# Mutations at the interface of a minibinder and an Arthrobacter DUF2384 protein

The target was a DUF2384 domain-containing protein from an unclassified Arthrobacter.

Target sequence: MSDGPEVIAQRLLTLLGDDVVAALLDVSTGEPGRWAIGQEVPNEEYLVKLADLDTLAGHLRTAFTPAQARLWLEGHDAHLNDRPIDVYRREGSAAVIEAIRAHEQGAFA

Starting minibinder sequence: NELEAMSLLADHLVKYPPPPNSPKRVIRTLRRIVKILKKLIKEFKKAMKKGGASKKDKKLLKRAEKLLKKLEKILKRMEKASQ

Here is the predicted structure of the unmutated complex.
Amino acid sequence: MSDGPEVIAQRLLTLLGDDVVAALLDVSTGEPGRWAIGQEVPNEEYLVKLADLDTLAGHLRTAFTPAQARLWLEGHDAHLNDRPIDVYRREGSAAVIEAIRAHEQGAFA
Amino acid sequence: NELEAMSLLADHLVKYPPPPNSPKRVIRTLRRIVKILKKLIKEFKKAMKKGGASKKDKKLLKRAEKLLKKLEKILKRMEKASQ
Repeated sequence: MSDGPEVIAQRLLTLLGDDVVAALLDVSTGEPGRWAIGQEVPNEEYLVKLADLDTLAGHLRTAFTPAQARLWLEGHDAHLNDRPIDVYRREGSAAVIEAIRAHEQGAFA
Repeated sequence: NELEAMSLLADHLVKYPPPPNSPKRVIRTLRRIVKILKKLIKEFKKAMKKGGASKKDKKLLKRAEKLLKKLEKILKRMEKASQ
């Protein structure tokens, strides 16, 4: 059984904070926090987006500290030739995960 | 670190607390978060005694304890309002 939206949102906030999660999902600041405690329930579209972001968060946890993950998401990445946060908003997790893997492989040169 | 991560969520909830008349499900979720934060504080204190405490560790613990106290007040108000 997959985790419900409250648990996913809690996990995301503990890694990235409400402001970064809101920016990634293109929702108002505070909304992910309200999901995290069940004050609001995300609609079906955002349930899918939460699950997708949770997959990305798993990869971020293996590659970065929380502070590094937040900085990496908002900075420029050479593999993407773009900001990971902007790529995520446009294309979802797959391209961003590939960039994380490239970052990890560069560290094991 | 788990305490630092949970403190980030706790900090958000202190800044944007749920209304006192929130549904019982919200109260249960907040109660669980408070319980987890208490457990992590206990574990962190134990680890600090074993391995020594850095200045950064002492700051984190102090912040986490302050957040726990504030969340407990919020939870108490919500529990009272739900009677």

All structures and outcomes described here were computed, and none was checked by experiment.

## Binder helices 1 and 2 near target Q10 and T14

In round 1, L8→I raised the predicted affinity. The starting design had no reliable placement on the target, whereas the variant settled with I8, in helix 1, grazing target L13, T14 and G17. Branching nearer the backbone may have improved the fit, although such light contact explained little. I8 entered the working design.

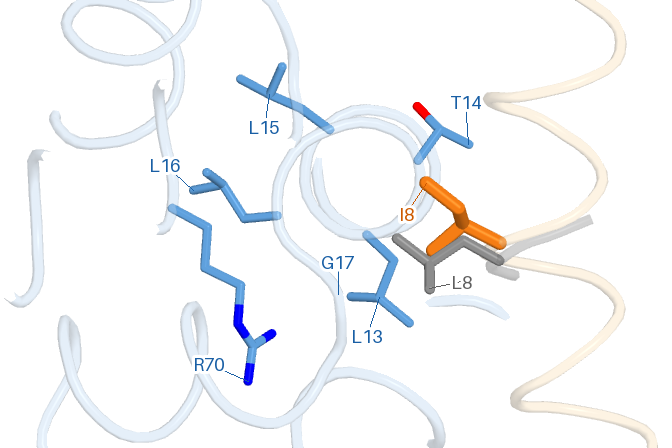
L8→I beside target L13, T14 and G17, with the old side chain in gray, the new one in orange and target residues in blue. Dashes in these pictures mark polar contacts in a single prediction; only those that persist from model to model count as bonds in the text.

With A5→I in round 2, recognition of the target was expected to deteriorate sharply. Binder A5, in helix 1, had rested against target T14, and the variant could no longer be placed with confidence. A rigid, β-branched side chain may have fitted poorly there. A5 stayed.

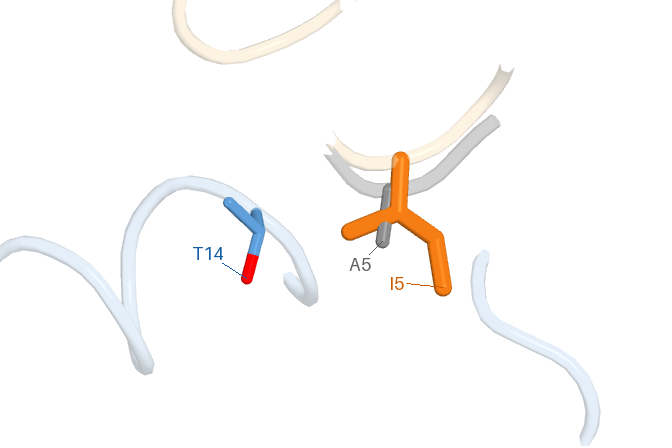
A5→I beside target T14.

The R32→N variant of round 3 was predicted to bind less avidly than the working design. Binder R32, in helix 2, had hydrogen-bonded to target Q10. Asparagine made no lasting contact, probably because it was too short to reach, and arginine was retained.

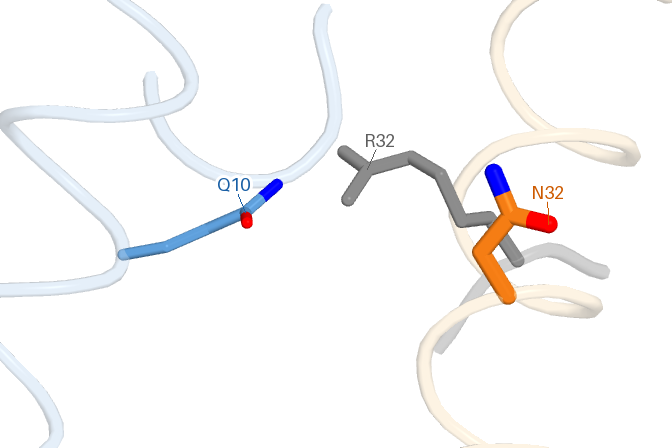
R32→N with target Q10.

In round 4, A5→Q, I8→Y and R25→H together greatly reduced modelled binding. Binder positions 5 and 8 had lain around target T14, while R25 in helix 2 had formed a salt bridge with target E6. No dependable arrangement remained. A mostly neutral histidine would be a poor partner for glutamate, but no single mutation could be blamed, and all were discarded.

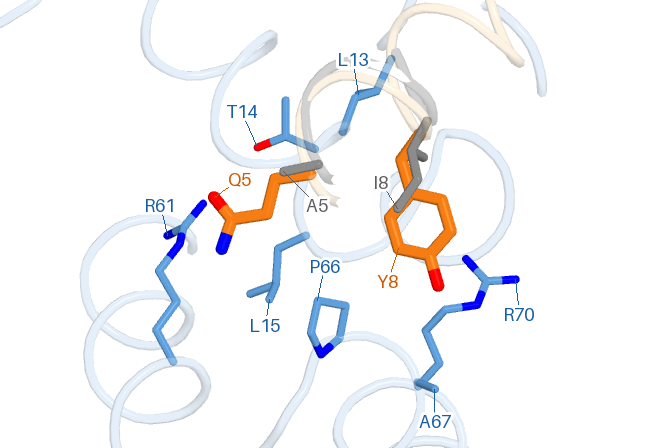
I8→Y and A5→Q near target L13, T14, P66 and R70.

Round 5 paired A5→Q with M6→Y, which raised the predicted affinity. Binder Q5 kept alanine's contact with target T14 and extended to P66. Next to it in helix 1, Y6 packed against target T14, which methionine had only brushed. Broader coverage of this patch plausibly helped, though the two contributions could not be separated. Both were carried forward.

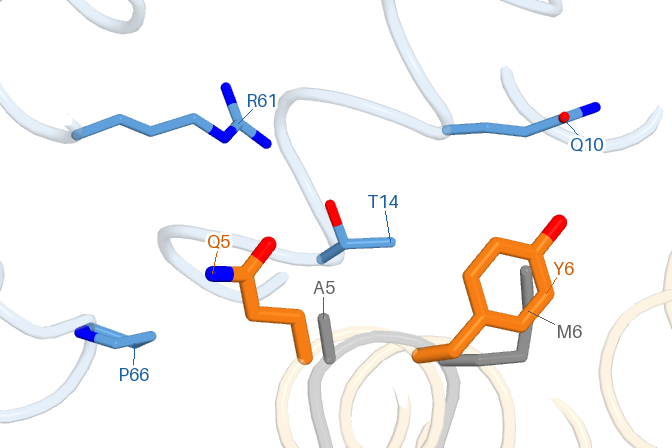
A5→Q and M6→Y near target Q10, T14 and P66.

When I8→Q was made in round 6, predicted recognition deteriorated markedly. Binder I8 had lightly touched target L13, T14, G17, P66 and R70. Glutamine hydrogen-bonded to R70 and to the backbone of L13 and T14, and lay against G17, while binder H12 gained contact with target G33. These added interactions did not explain the loss. The working design kept I8.

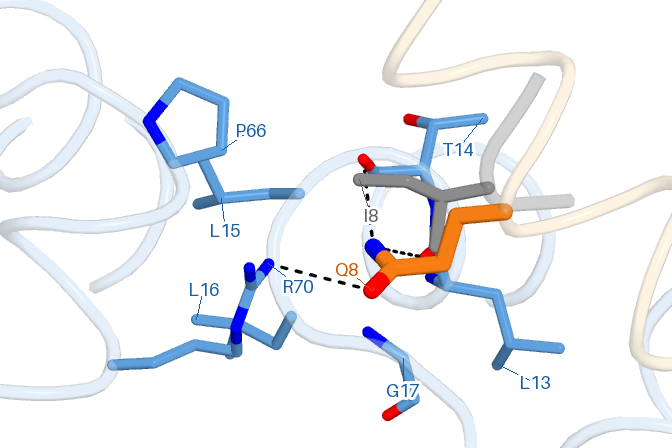
I8→Q among target L13, T14, G17 and R70.

## The binder loop and its flanking helices

Round 7's variant, carrying L9→W, R25→V and T29→F, was expected to bind far less avidly than the working design. Binder L9, in helix 1, had nestled against target Q10, L13 and T14. From helix 2, R25 had paired with target E6 and T29 had met I37. The variant had no convincing binding mode and was dropped. Crowding by the aromatic rings and loss of the positive charge were both possible causes.

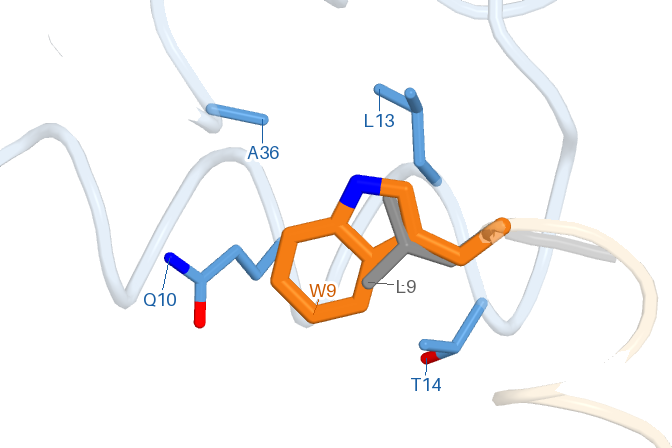
L9→W, overlaid on the earlier design's pose, with target Q10, L13, T14 and A36.

In round 8, P19→H strongly reduced computed binding. Either residue at this binder loop position only skimmed target Q39, and binder H12 gained contact with target G33, so the contacts offered no explanation. Proline, which was retained, may have helped by restricting the loop's shape.

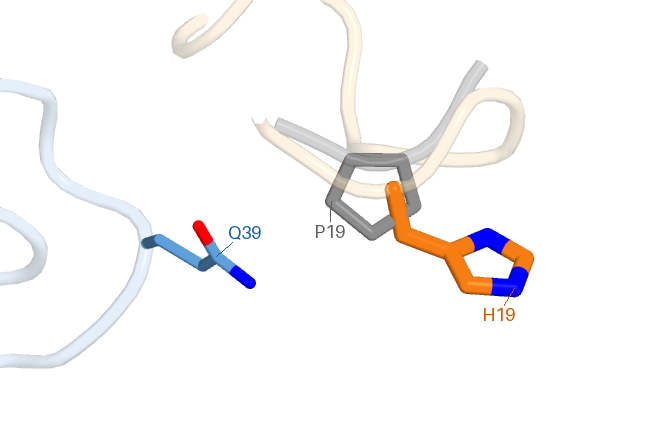
P19→H beside target Q39.

Round 9 combined I8→A, L9→V and V26→I, which lowered the predicted affinity substantially. The first two mutations shortened binder side chains facing target L13 and T14, and the third enlarged a helix 2 residue that had sat against target I37 and Q39. The complex could no longer be modelled reliably. Lost packing or new crowding could have been responsible, and none of the mutations was kept.

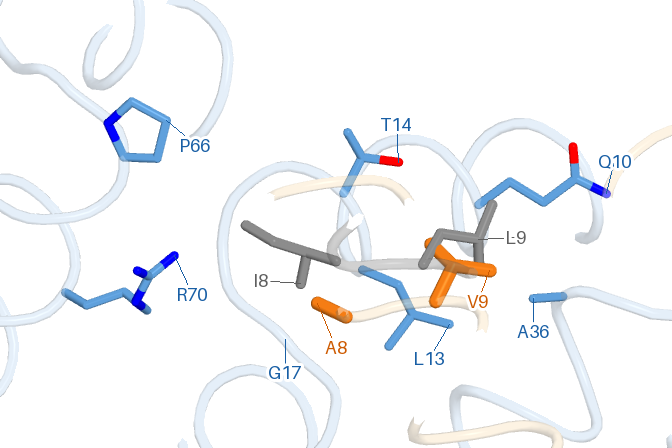
L9→V and I8→A near target Q10, L13, T14 and G17.

With I36→T in round 10, recognition was predicted to improve. Neither side chain at this position in binder helix 2 touched the target consistently, so any benefit was presumably indirect, perhaps through the packing of the binder's own helices. T36 joined the working design.

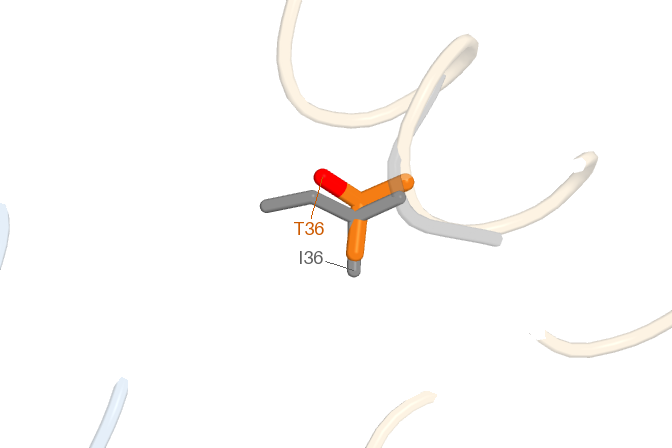
I36→T, with no target residue near enough to be drawn.

## The target backbone near G17 and the surface around I37

The round 11 variant, with I8→Q, H12→A and K76→A, was predicted to bind far more avidly than the working design. In place of isoleucine's glancing contacts, binder Q8 hydrogen-bonded to the backbone of target T14 and L15 and lay against G17. In helix 1, A12 kept histidine's contact with target L13 but not with D18. Position 76, in helix 3, had no steady contact before or after. Elsewhere, binder L13 met target G33, and binder Y16 packed against target D18 and hydrogen-bonded to target T29, while binder L30 left target I37.

I8→Q alone had fared badly in round 6, so its setting evidently mattered. Removing the bulky histidine may have let helix 1 reseat and brought Y16 to the target. This remained an inference, since binder positions 36 and 76 also differed between the two variants. All three mutations were carried forward.

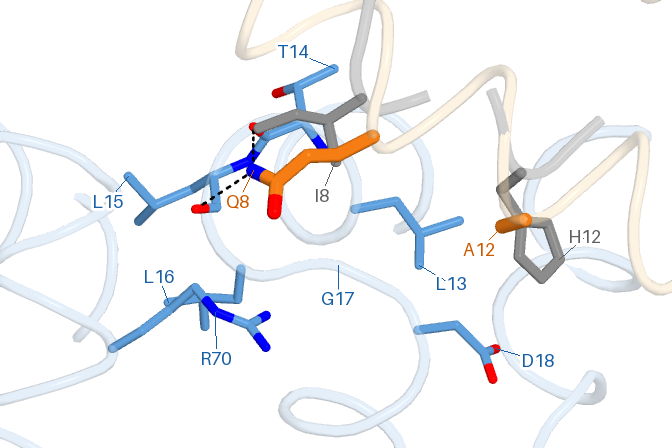
I8→Q and H12→A with target L13, T14, L15, G17 and D18.

In round 12, I33→T greatly reduced predicted binding. Binder I33, in helix 2, had brushed target Q10 and I37. Threonine held neither contact, and binder A12 parted from target L13. So large an effect from a marginal contact suggested that the hydrophobic isoleucine also supported the arrangement of the helices. I33 stayed.

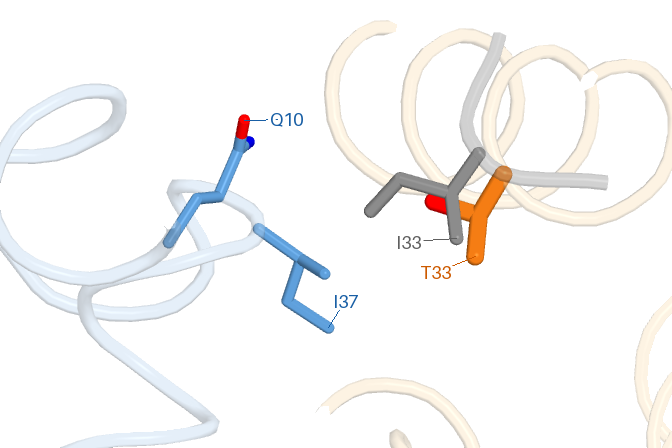
I33→T with target Q10 and I37.

Round 13 introduced Q8→W and P19→T, which lowered the modelled affinity. Binder W8 leaned on target T14 and R70 but lacked glutamine's hydrogen bonds to the backbone, while T19, like proline, merely grazed target Q39. Target D19 gained a salt bridge with binder K15 and a hydrogen bond with binder Y16. These apparently did not offset the lost backbone bonds or a loosened loop, and the pair was set aside.

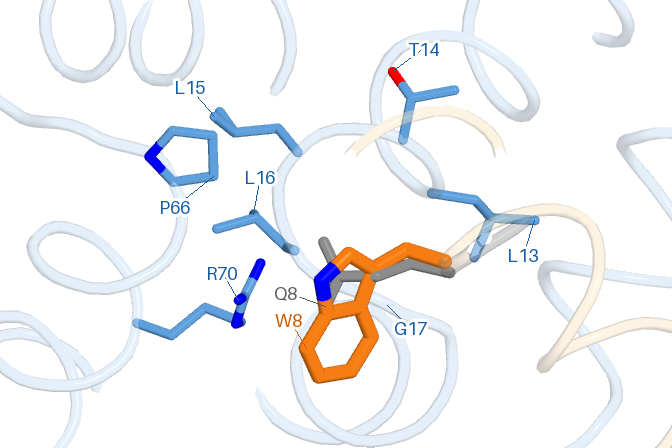
Q8→W near target T14, L15, G17 and R70.

With Q5→Y, T29→L and I33→M in round 14, recognition was expected to deteriorate severely. Binder Q5 had covered target T14 and P66, T29 had rested on I37, and I33 had lightly touched Q10 and I37. No trustworthy placement survived. The bulkier or reshaped side chains may have fitted poorly, though their effects were not separable, and the working design was unchanged.

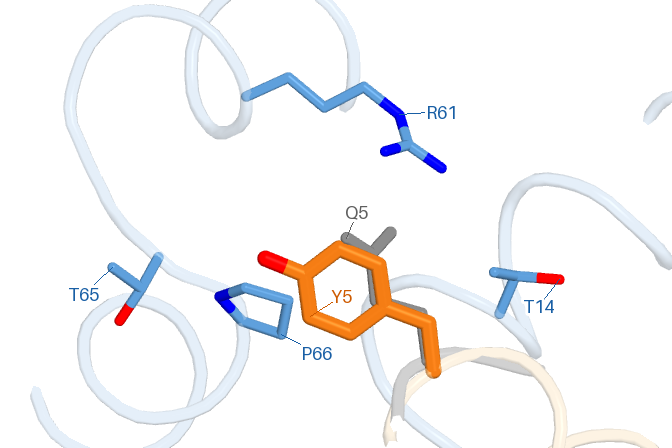
Q5→Y near target T14, R61, T65 and P66.

The Q8→I, P18→W and T29→L variant of round 15 was predicted to bind much less avidly than the working design. Isoleucine's side chain could not reproduce the hydrogen bonds from Q8 to the target backbone. Binder P18, in the loop, and T29 had both packed against target I37, where larger replacements may have caused crowding. The variant lacked a well-defined position on the target and was not kept.

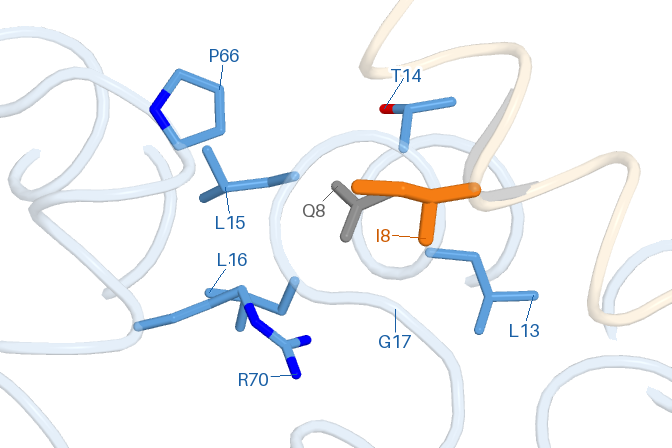
Q8→I, overlaid on the earlier design's pose, with target T14, L15 and G17.

## Binder helix 1 near target P66 and R70

In round 16, Q8→R did not appreciably alter predicted binding. Arginine preserved the hydrogen bonds to the backbone of target T14 and L15 and the contact with G17, suggesting that another long hydrogen-bond donor could serve here. It also packed against target R70, where repulsion between like charges may have cancelled any gain. Q8 was retained.

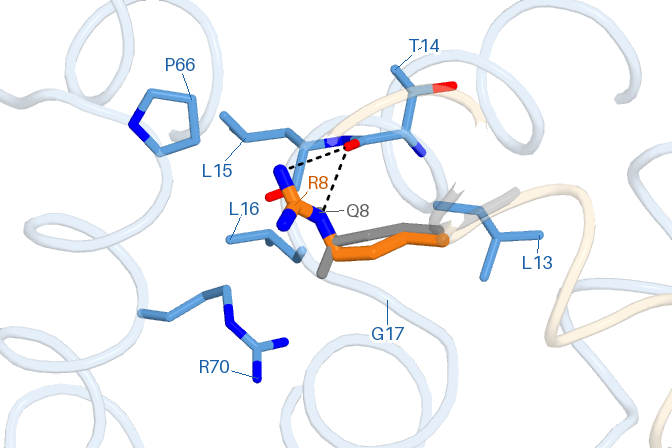
Q8→R with target T14, L15, G17 and R70.

Round 17 combined Q5→A, L9→V and L13→Q, which lowered the computed affinity. Binder A5 kept target T14 but lost P66, and V9 only skimmed target Q10, L13 and T14, where leucine had packed against the first two. Binder Q13 still met target I37 but exchanged packing on G33 for a hydrogen bond to its backbone. Binder Q8 also lost its bond to target L15, and A12 its contact with target L13. Helix 1 thus appeared more loosely seated, and the mutations were discarded.

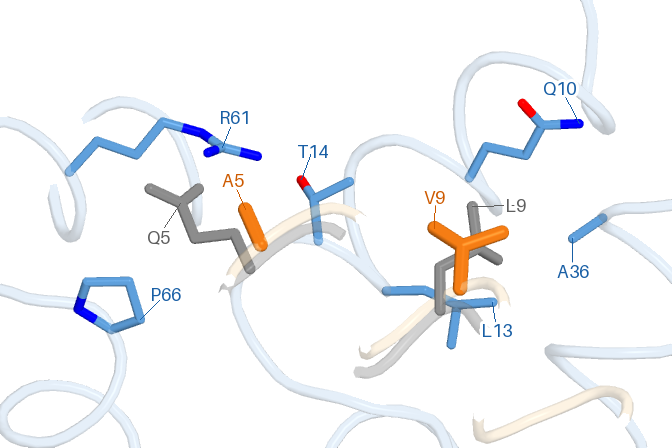
L9→V and Q5→A near target Q10, L13, T14 and P66.

With Q5→N in round 18, recognition was expected to continue essentially unaltered. The shorter amide still reached target T14 and P66, which probably explained its tolerance. The working design kept Q5.

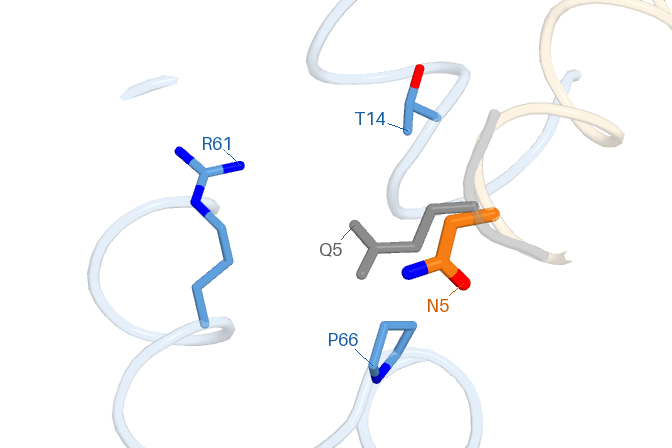
Q5→N near target T14, R61 and P66.

## The interface as a whole

The best design was that of round 11, which differed from the start by A5→Q, M6→Y, L8→Q, H12→A, I36→T and K76→A. It had a confidently modelled interface and was predicted to bind far better than the starting minibinder.

Final sequence: NELEQYSQLADALVKYPPPPNSPKRVIRTLRRIVKTLKKLIKEFKKAMKKGGASKKDKKLLKRAEKLLKKLEKILARMEKASQ

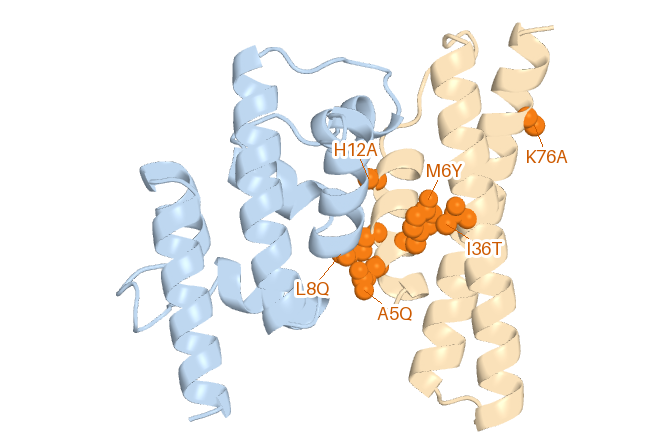
The final complex, with the target in pale blue, the binder in pale orange and the side chains that differ from the start as orange spheres.

The predictions favored a binder whose first helix carried much of the interface. Position 5 suited an amide, glutamine or asparagine, spanning target T14 and P66. Position 8 suited glutamine or arginine bonded to the backbone of target T14 and L15, in a design with a small alanine at position 12. Leucines at binder positions 9 and 13 covered target Q10, L13, G33 and I37. Beyond this helix, binder Y16 offered a ring and a hydrogen bond around target D18, T29 and G30, and the positive R25 paired with target E6. The compact binder residues P18, V26 and T29 surrounded target I37, although none of these positions beyond helix 1 was mutated alone.

The predictions also favored keeping binder P19, R32 and I33, despite their absence from the main final contacts. They disfavored isoleucine at position 5, and glutamine at position 8 without its accompanying mutations. Combinations that put an aromatic ring at position 8, resized L9, replaced R25 or enlarged the residues around target I37 were likewise predicted to weaken binding.